A phenylalanine on a loop of the target, a nuclease from Bacillota, rests against the framework of the starting nanobody. The rest of the site spreads across neighboring strands and a helix.

The target sequence is: MNEARIEQRLNKKVKEHGGLAIKFVSPGFAGVPDRLVLFNGSKIAFAELKAPAKKLRLLQQKRKKQLEELGFKVYKIDSYEAVDRMLEEMVT

The starting binder is: EVQLVESGGGLVQPGGSLTLSCAASGFTFRTILQAWYRQAPGKKRELVAGIRDNGRTYYMDSVKGRFTISRDNAKNSVYLQMNSLRAEDTAVYYCARMDINLELEEATMHWGQGTLVTVSS

Predicted structure:
Amino acid sequence: MNEARIEQRLNKKVKEHGGLAIKFVSPGFAGVPDRLVLFNGSKIAFAELKAPAKKLRLLQQKRKKQLEELGFKVYKIDSYEAVDRMLEEMVT
Amino acid sequence: EVQLVESGGGLVQPGGSLTLSCAASGFTFRTILQAWYRQAPGKKRELVAGIRDNGRTYYMDSVKGRFTISRDNAKNSVYLQMNSLRAEDTAVYYCARMDINLELEEATMHWGQGTLVTVSS
């Protein structure tokens, strides 16, 4: 599955459901999620796309765990189905 | 533009205490996380403690019970109280802040320049 097509679907589907998927930028600090997803102004979650390199994927797992301990939801978006699952949880 | 300035680092003996401060200046947007990271020589930058917008906190295992993160939103400041310091706590400490800018449709992690903490006899 092409990562760029999955990201495009994420952006499209989030907007279709009244949300906003915005870039998350952290210069010089690897492994953070790629996107922040917002609904209704108050619902917030991170969305991470699977990294092509195994080393970066391990950093993503570490960053995800730390964010989850802070009470953030972090969705691993590696397929169109994962996008649909995220939307079911956030929109309901 | 948000600028973060750390202070309070220095040389301290094992078992001692320090309080780190981080003052934010410039425009602030919706802040969802304020945190302290550290980087020891030859090591990767690691999350030490964090506090999010709803007050929930995180501490790395090796500092639990010794370090306390707190904030003063009126002063745009965040603090790290470090007690029972050990040699392995020696590092450059960075404050970090995660902000949402809806106008630009971006979320950004801002970093300070760091303050050195040295724990040595």

All structures and outcomes here are computed predictions, and none has been tested by experiment. Numbering runs sequentially along each chain and follows no antibody scheme.

That phenylalanine is target F29, which meets binder Y37, R45 and W111. In the binder's CDR3 loop, A107 and M109 form backbone hydrogen bonds with the target strand carrying K23 and V25, while M98 and I100 cover nonpolar side chains. Binder L33 in CDR1 and R52, R56 and Y58 in CDR2 gather around target L70. Each design is built from and compared with the reference, the best binder so far, which is initially this one.

My prediction is that G50R greatly weakens binding, so the reference stays. Binder G50, in CDR2, only grazes target L70, and with arginine there the binder cannot be placed reliably. Glycine has no side chain, so a reasonable inference is that the long arginine lacks room beside the target helix.

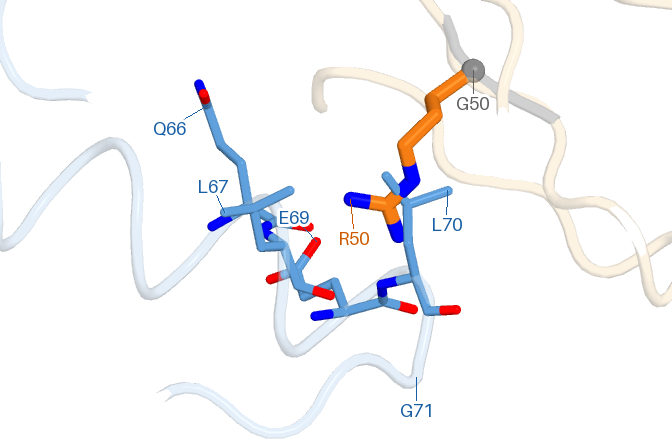
G50R laid onto the reference pose near target Q66, E69 and L70, with the old residue in gray, the new in orange and the target in blue. Throughout, dashed lines are the polar contacts of just the one model drawn; the discussion ignores those that don't recur across predictions.

With E105W in place, predicted binding stays about level, and the swap is not kept. In CDR3, tryptophan lies against target L20 and I22 just as glutamate does. Elsewhere, new hydrogen bonds to the target helix accompany lost packing on target L36 and F24. A large ring seems suited to these nonpolar neighbors, yet brings no net benefit.

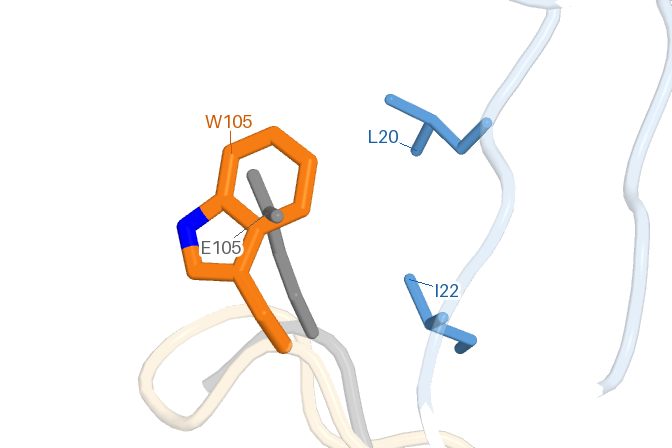
E105W beside target L20 and I22.

The variant with L33D and L102F is expected to bind far less strongly, and is dropped. In the reference, binder L33 leans on target L70, while L102 in CDR3 brushes target L20 and L38. The variant has no dependable pose. Burying a charged aspartate against leucine is a plausible cost, but its effect cannot be separated from that of the bulkier phenylalanine.

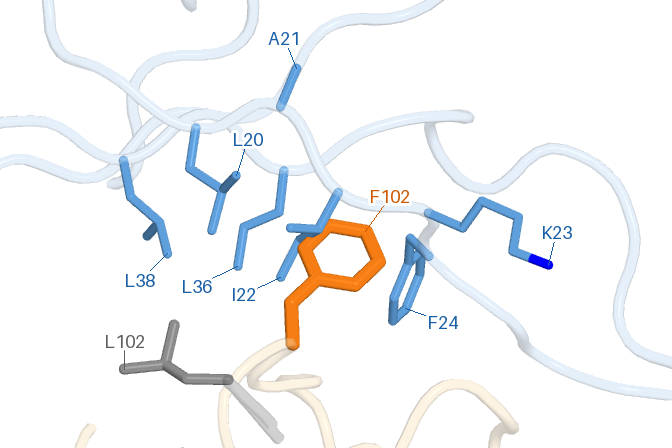
L102F laid onto the reference pose, with target L20, I22, L36 and L38.

If G50E is made, the binder is predicted to bind much worse, so glycine stays. Its glancing contact with target L70 again gives way to an uncertain pose. Since positive and negative side chains both fare badly, the sign of the charge is unlikely to be the cause. Crowding, or burial of any charge, would fit both results.

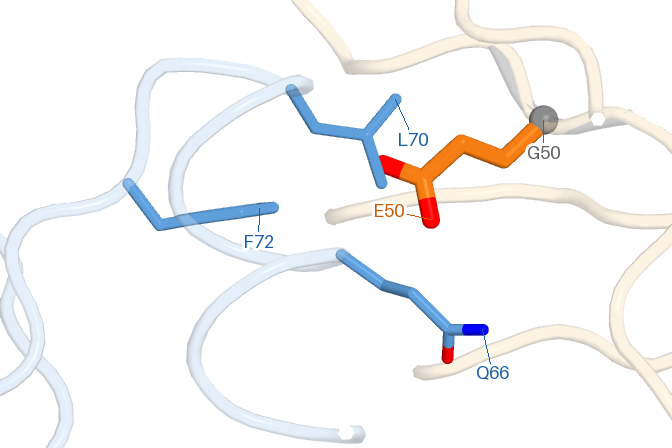
G50E laid onto the reference pose near target Q66, L70 and F72.

For R30E with R56L, the computed consequence for complex formation is little difference, and neither swap is kept. Binder position 30, in CDR1, gives up a faint contact with target S42. Leucine at binder position 56 loses the arginine's hydrogen bond to the target E69 backbone and its packing on L70 and G71. New contacts may compensate, including binder L47 against target L70 and a hydrogen bond from binder Y58 to target E69.

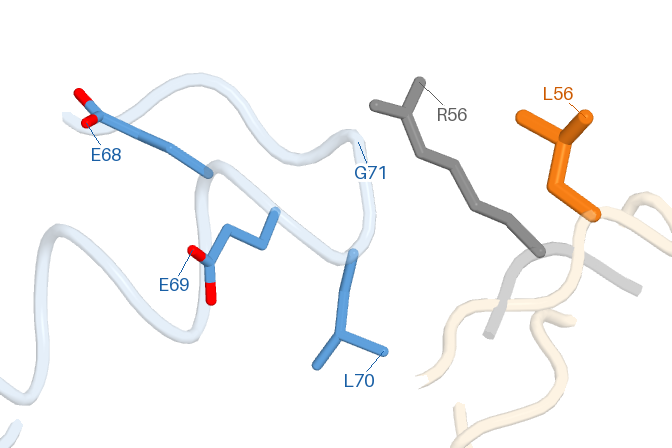
R56L with target E69, L70 and G71.

Introducing I100K is predicted to lower binding, so the reference holds. Binder I100 sits against target L36 and L38, whereas lysine retains only L38. A branched, nonpolar side chain probably suits this leucine patch better than a flexible, charged one. A new backbone hydrogen bond between binder E105 and target K23 does not make up the difference.

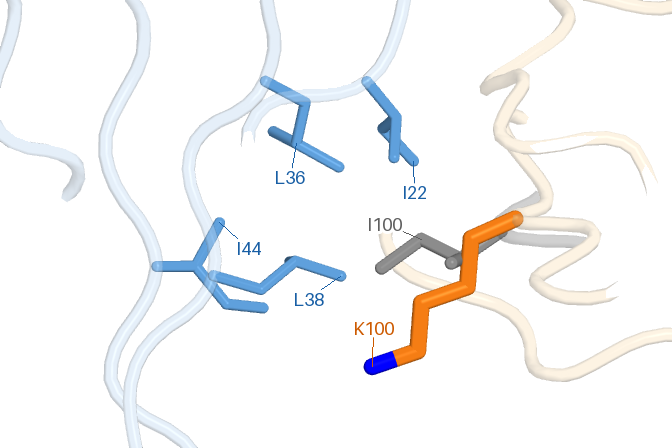
I100K among target I22, L36, L38 and I44.

I expect I51V to leave binding essentially unchanged, and it is not carried forward. Binder I51, in CDR2, hardly reaches target L70, and the shorter valine makes no lasting contact. Binder L47 gains packing on target L70, and binder W111 a hydrogen bond to target S26, without evident benefit. Trimming so marginal a side chain seems to matter little.

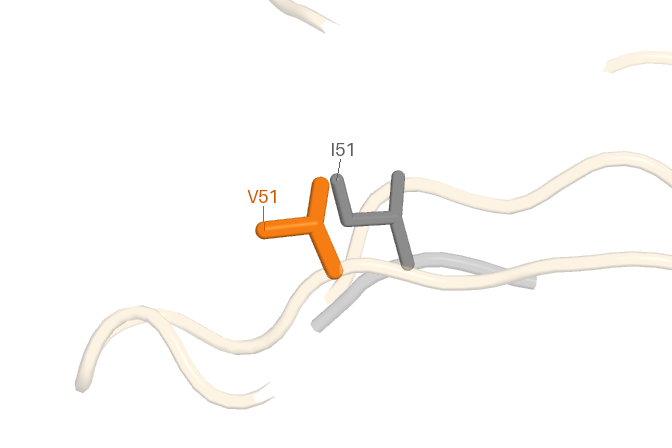
I51V, with no target residue near enough to draw.

With T57I and Y58H in place, predicted binding rises, and this design becomes the reference. Histidine keeps the tyrosine's packing on target E69 and L70 and adds a hydrogen bond to the E69 backbone. Binder position 57 loses its light touch on the same residues. Elsewhere, hydrogen bonds form to target R63 and K23, while some packing on target L36 and F24 disappears. The smaller polar ring may fit the helix end better, but the credit belongs to the pair of CDR2 swaps.

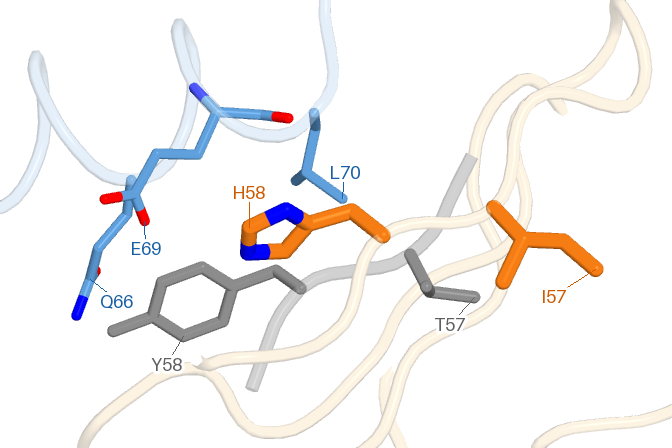
Y58H and T57I near target Q66, E69 and L70.

The variant carrying L102Y and M109S is predicted to bind less strongly, and is set aside. Tyrosine only skims target L38. Serine preserves the methionine's backbone bond to target V25 and its contact with F24, but trades packing on S26 for a hydrogen bond. Some packing on target L36 and F24 returns, while contacts with F29, F72 and L20 are lost. The missing nonpolar bulk of methionine may matter, though either swap could be responsible.

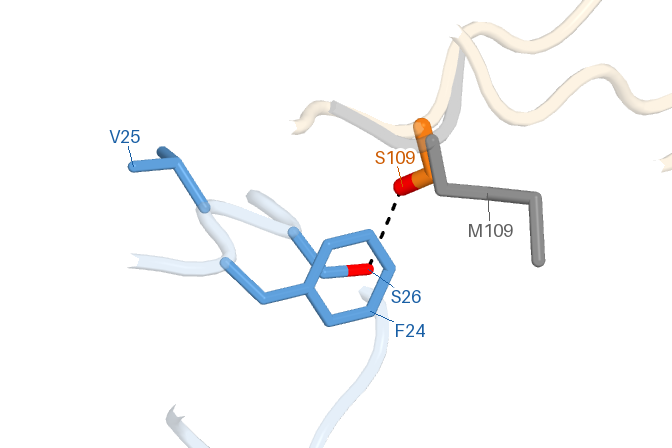
M109S beside target F24, V25 and S26.

If D53R and L102D are made, the binder is expected to bind far worse, so both are discarded. Binder D53, in CDR2, grazes target I44, and binder L102 grazes target L20 and L38. Neither replacement holds a contact. Binder I32 also parts from target F72, and binder R56 from target L70 and G71. Altered charges may unsettle the loops, but the direct contacts hardly explain so large a drop.

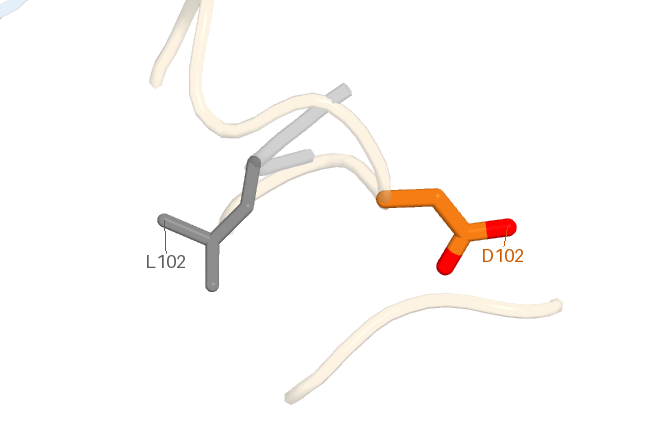
L102D, with the reference laid onto the new pose and no target residue close enough to show.

For E106R, the modelled consequence is a gain in binding, making this the new reference. Glutamate at this CDR3 position only brushes target I22 and K23, while arginine lies against V25. Binder A107 regains contact with target F24, although binder E105 loses its backbone bond to target K23. No salt bridge appears, so the benefit may come from arginine's long hydrocarbon stem covering the valine.

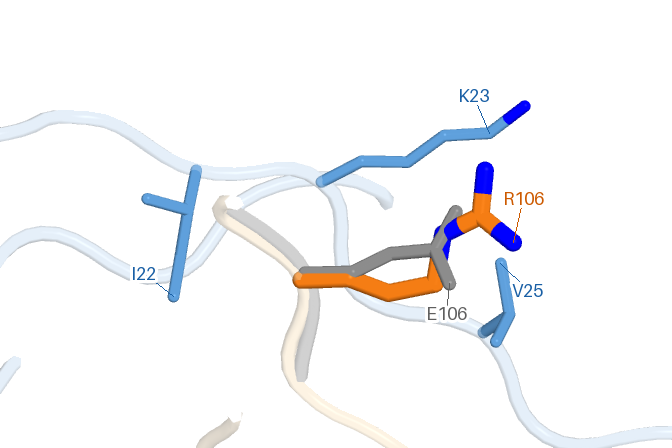
E106R with target I22, K23 and V25.

Introducing R52F and R106Q is predicted to lower binding sharply, and both arginines stay. In the reference, binder R52 lies across target L70 and F72 and hydrogen-bonds to the G71 backbone, while binder R106 covers target V25. The variant has no trustworthy placement. Phenylalanine's ring cannot donate that hydrogen bond and glutamine has a shorter stem, so both swaps could contribute.

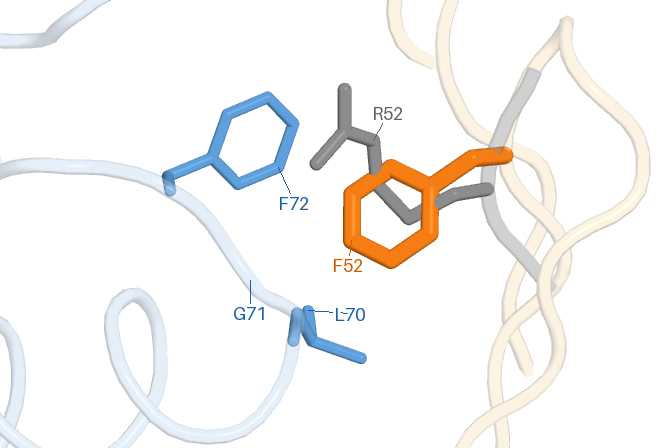
R52F near target L70, G71 and F72.

My expectation is that N54D leaves binding about where it is, so the reference is unchanged. Neither asparagine nor aspartate at this CDR2 position keeps hold of the target, which may be why the added charge is tolerated. Binder R56 loses its packing on target G71 at no apparent cost.

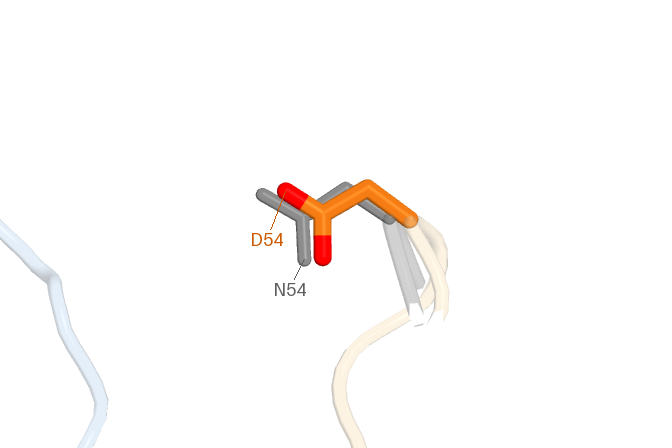
N54D, with no target residue within drawing distance.

With M98I and L102P in place, computed binding rises, and both swaps join the reference. Isoleucine keeps the methionine's contact with target F24 but not F46, and proline gives up the leucine's faint contacts with target L20 and L38. The gains lie elsewhere: binder I32 and I100 return to target L36, and binder M109 reaches target F29. Branched isoleucine and rigid proline may together hold CDR3 in a better shape, though neither is tested alone.

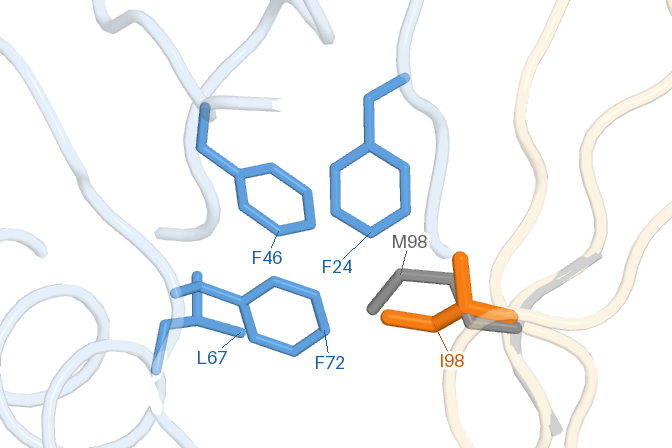
M98I among target F24, F46, L67 and F72.

The A107L and M109I variant is predicted to bind much less strongly, and is not adopted. In the reference, binder A107 pairs with the backbone of target K23 and V25 and touches L36. Binder M109 also bonds to target V25, and meets F24, S26 and F29. No reliable complex emerges after the swaps. Backbone pairing requires a close approach, which a larger side chain at 107 or a branched one at 109 could obstruct.

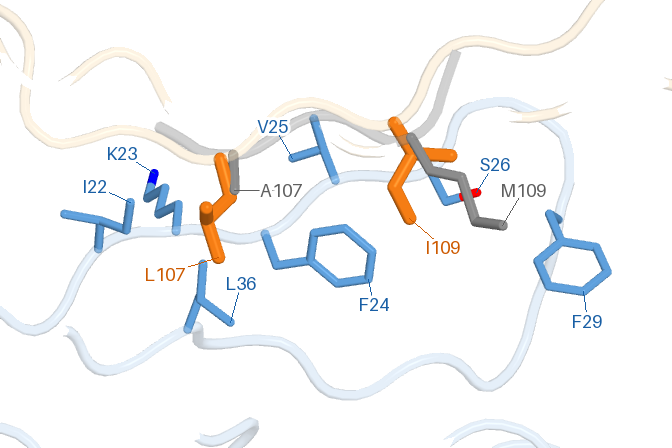
A107L and M109I laid onto the reference pose, with target K23, F24, V25, S26, F29 and L36.

If R52Y is made, the modelled binder binds far worse, so arginine is retained. Tyrosine touches target S42 in place of L70 and F72, and the hydrogen bond to the G71 backbone is gone. Binder I32 loses target L36 and F72, and binder R45 loses its bond to target R63. This lone swap suggests that a rigid ring cannot replace arginine's flexible stem and hydrogen-bonding tip, which also fits the design containing R52F.

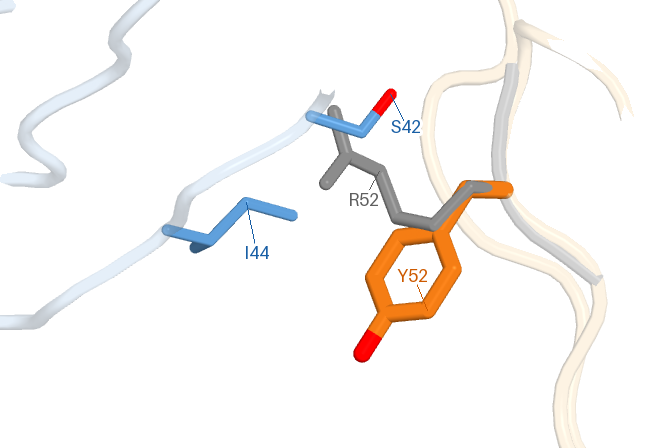
R52Y, with the reference laid onto the new pose, near target S42 and I44.

The best design overall carries T57I, Y58H, M98I, L102P and E106R. It is predicted to bind far better than the starting binder, and its interface is modelled with confidence.

Its sequence is: EVQLVESGGGLVQPGGSLTLSCAASGFTFRTILQAWYRQAPGKKRELVAGIRDNGRIHYMDSVKGRFTISRDNAKNSVYLQMNSLRAEDTAVYYCARIDINPELERATMHWGQGTLVTVSS

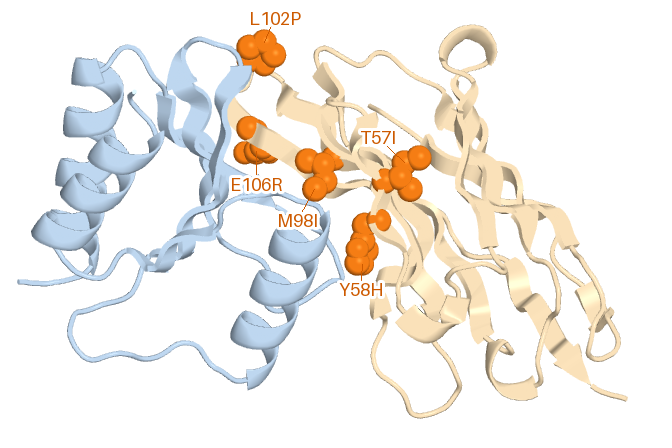
The whole final complex, with the target in pale blue, the binder in pale orange and side chains that differ from the start as orange spheres.

Along the target strand from K23 to V25, the predictions favor a binder whose CDR3 pairs backbone to backbone, with small A107, flexible nonpolar M109 and the long side chain of R106. They favor nonpolar I100 over target L36 and L38, and binder I98 and P102 as a pair. Around target E69 to F72, they favor binder G50, arginine at 52, nonpolar L33, and H58 together with I57. Binder I32 covers target L36, I44 and F72, and binder Y37, R45 and W111 surround target F29, although no swap tests these positions.

The predictions argue against long charged side chains at binder position 50, a ring at 52 and lysine at 100. With less certainty, because the swaps come in pairs, they also disfavor aspartate at 33, D53R with L102D, extra bulk at 107, and serine or isoleucine in place of M109.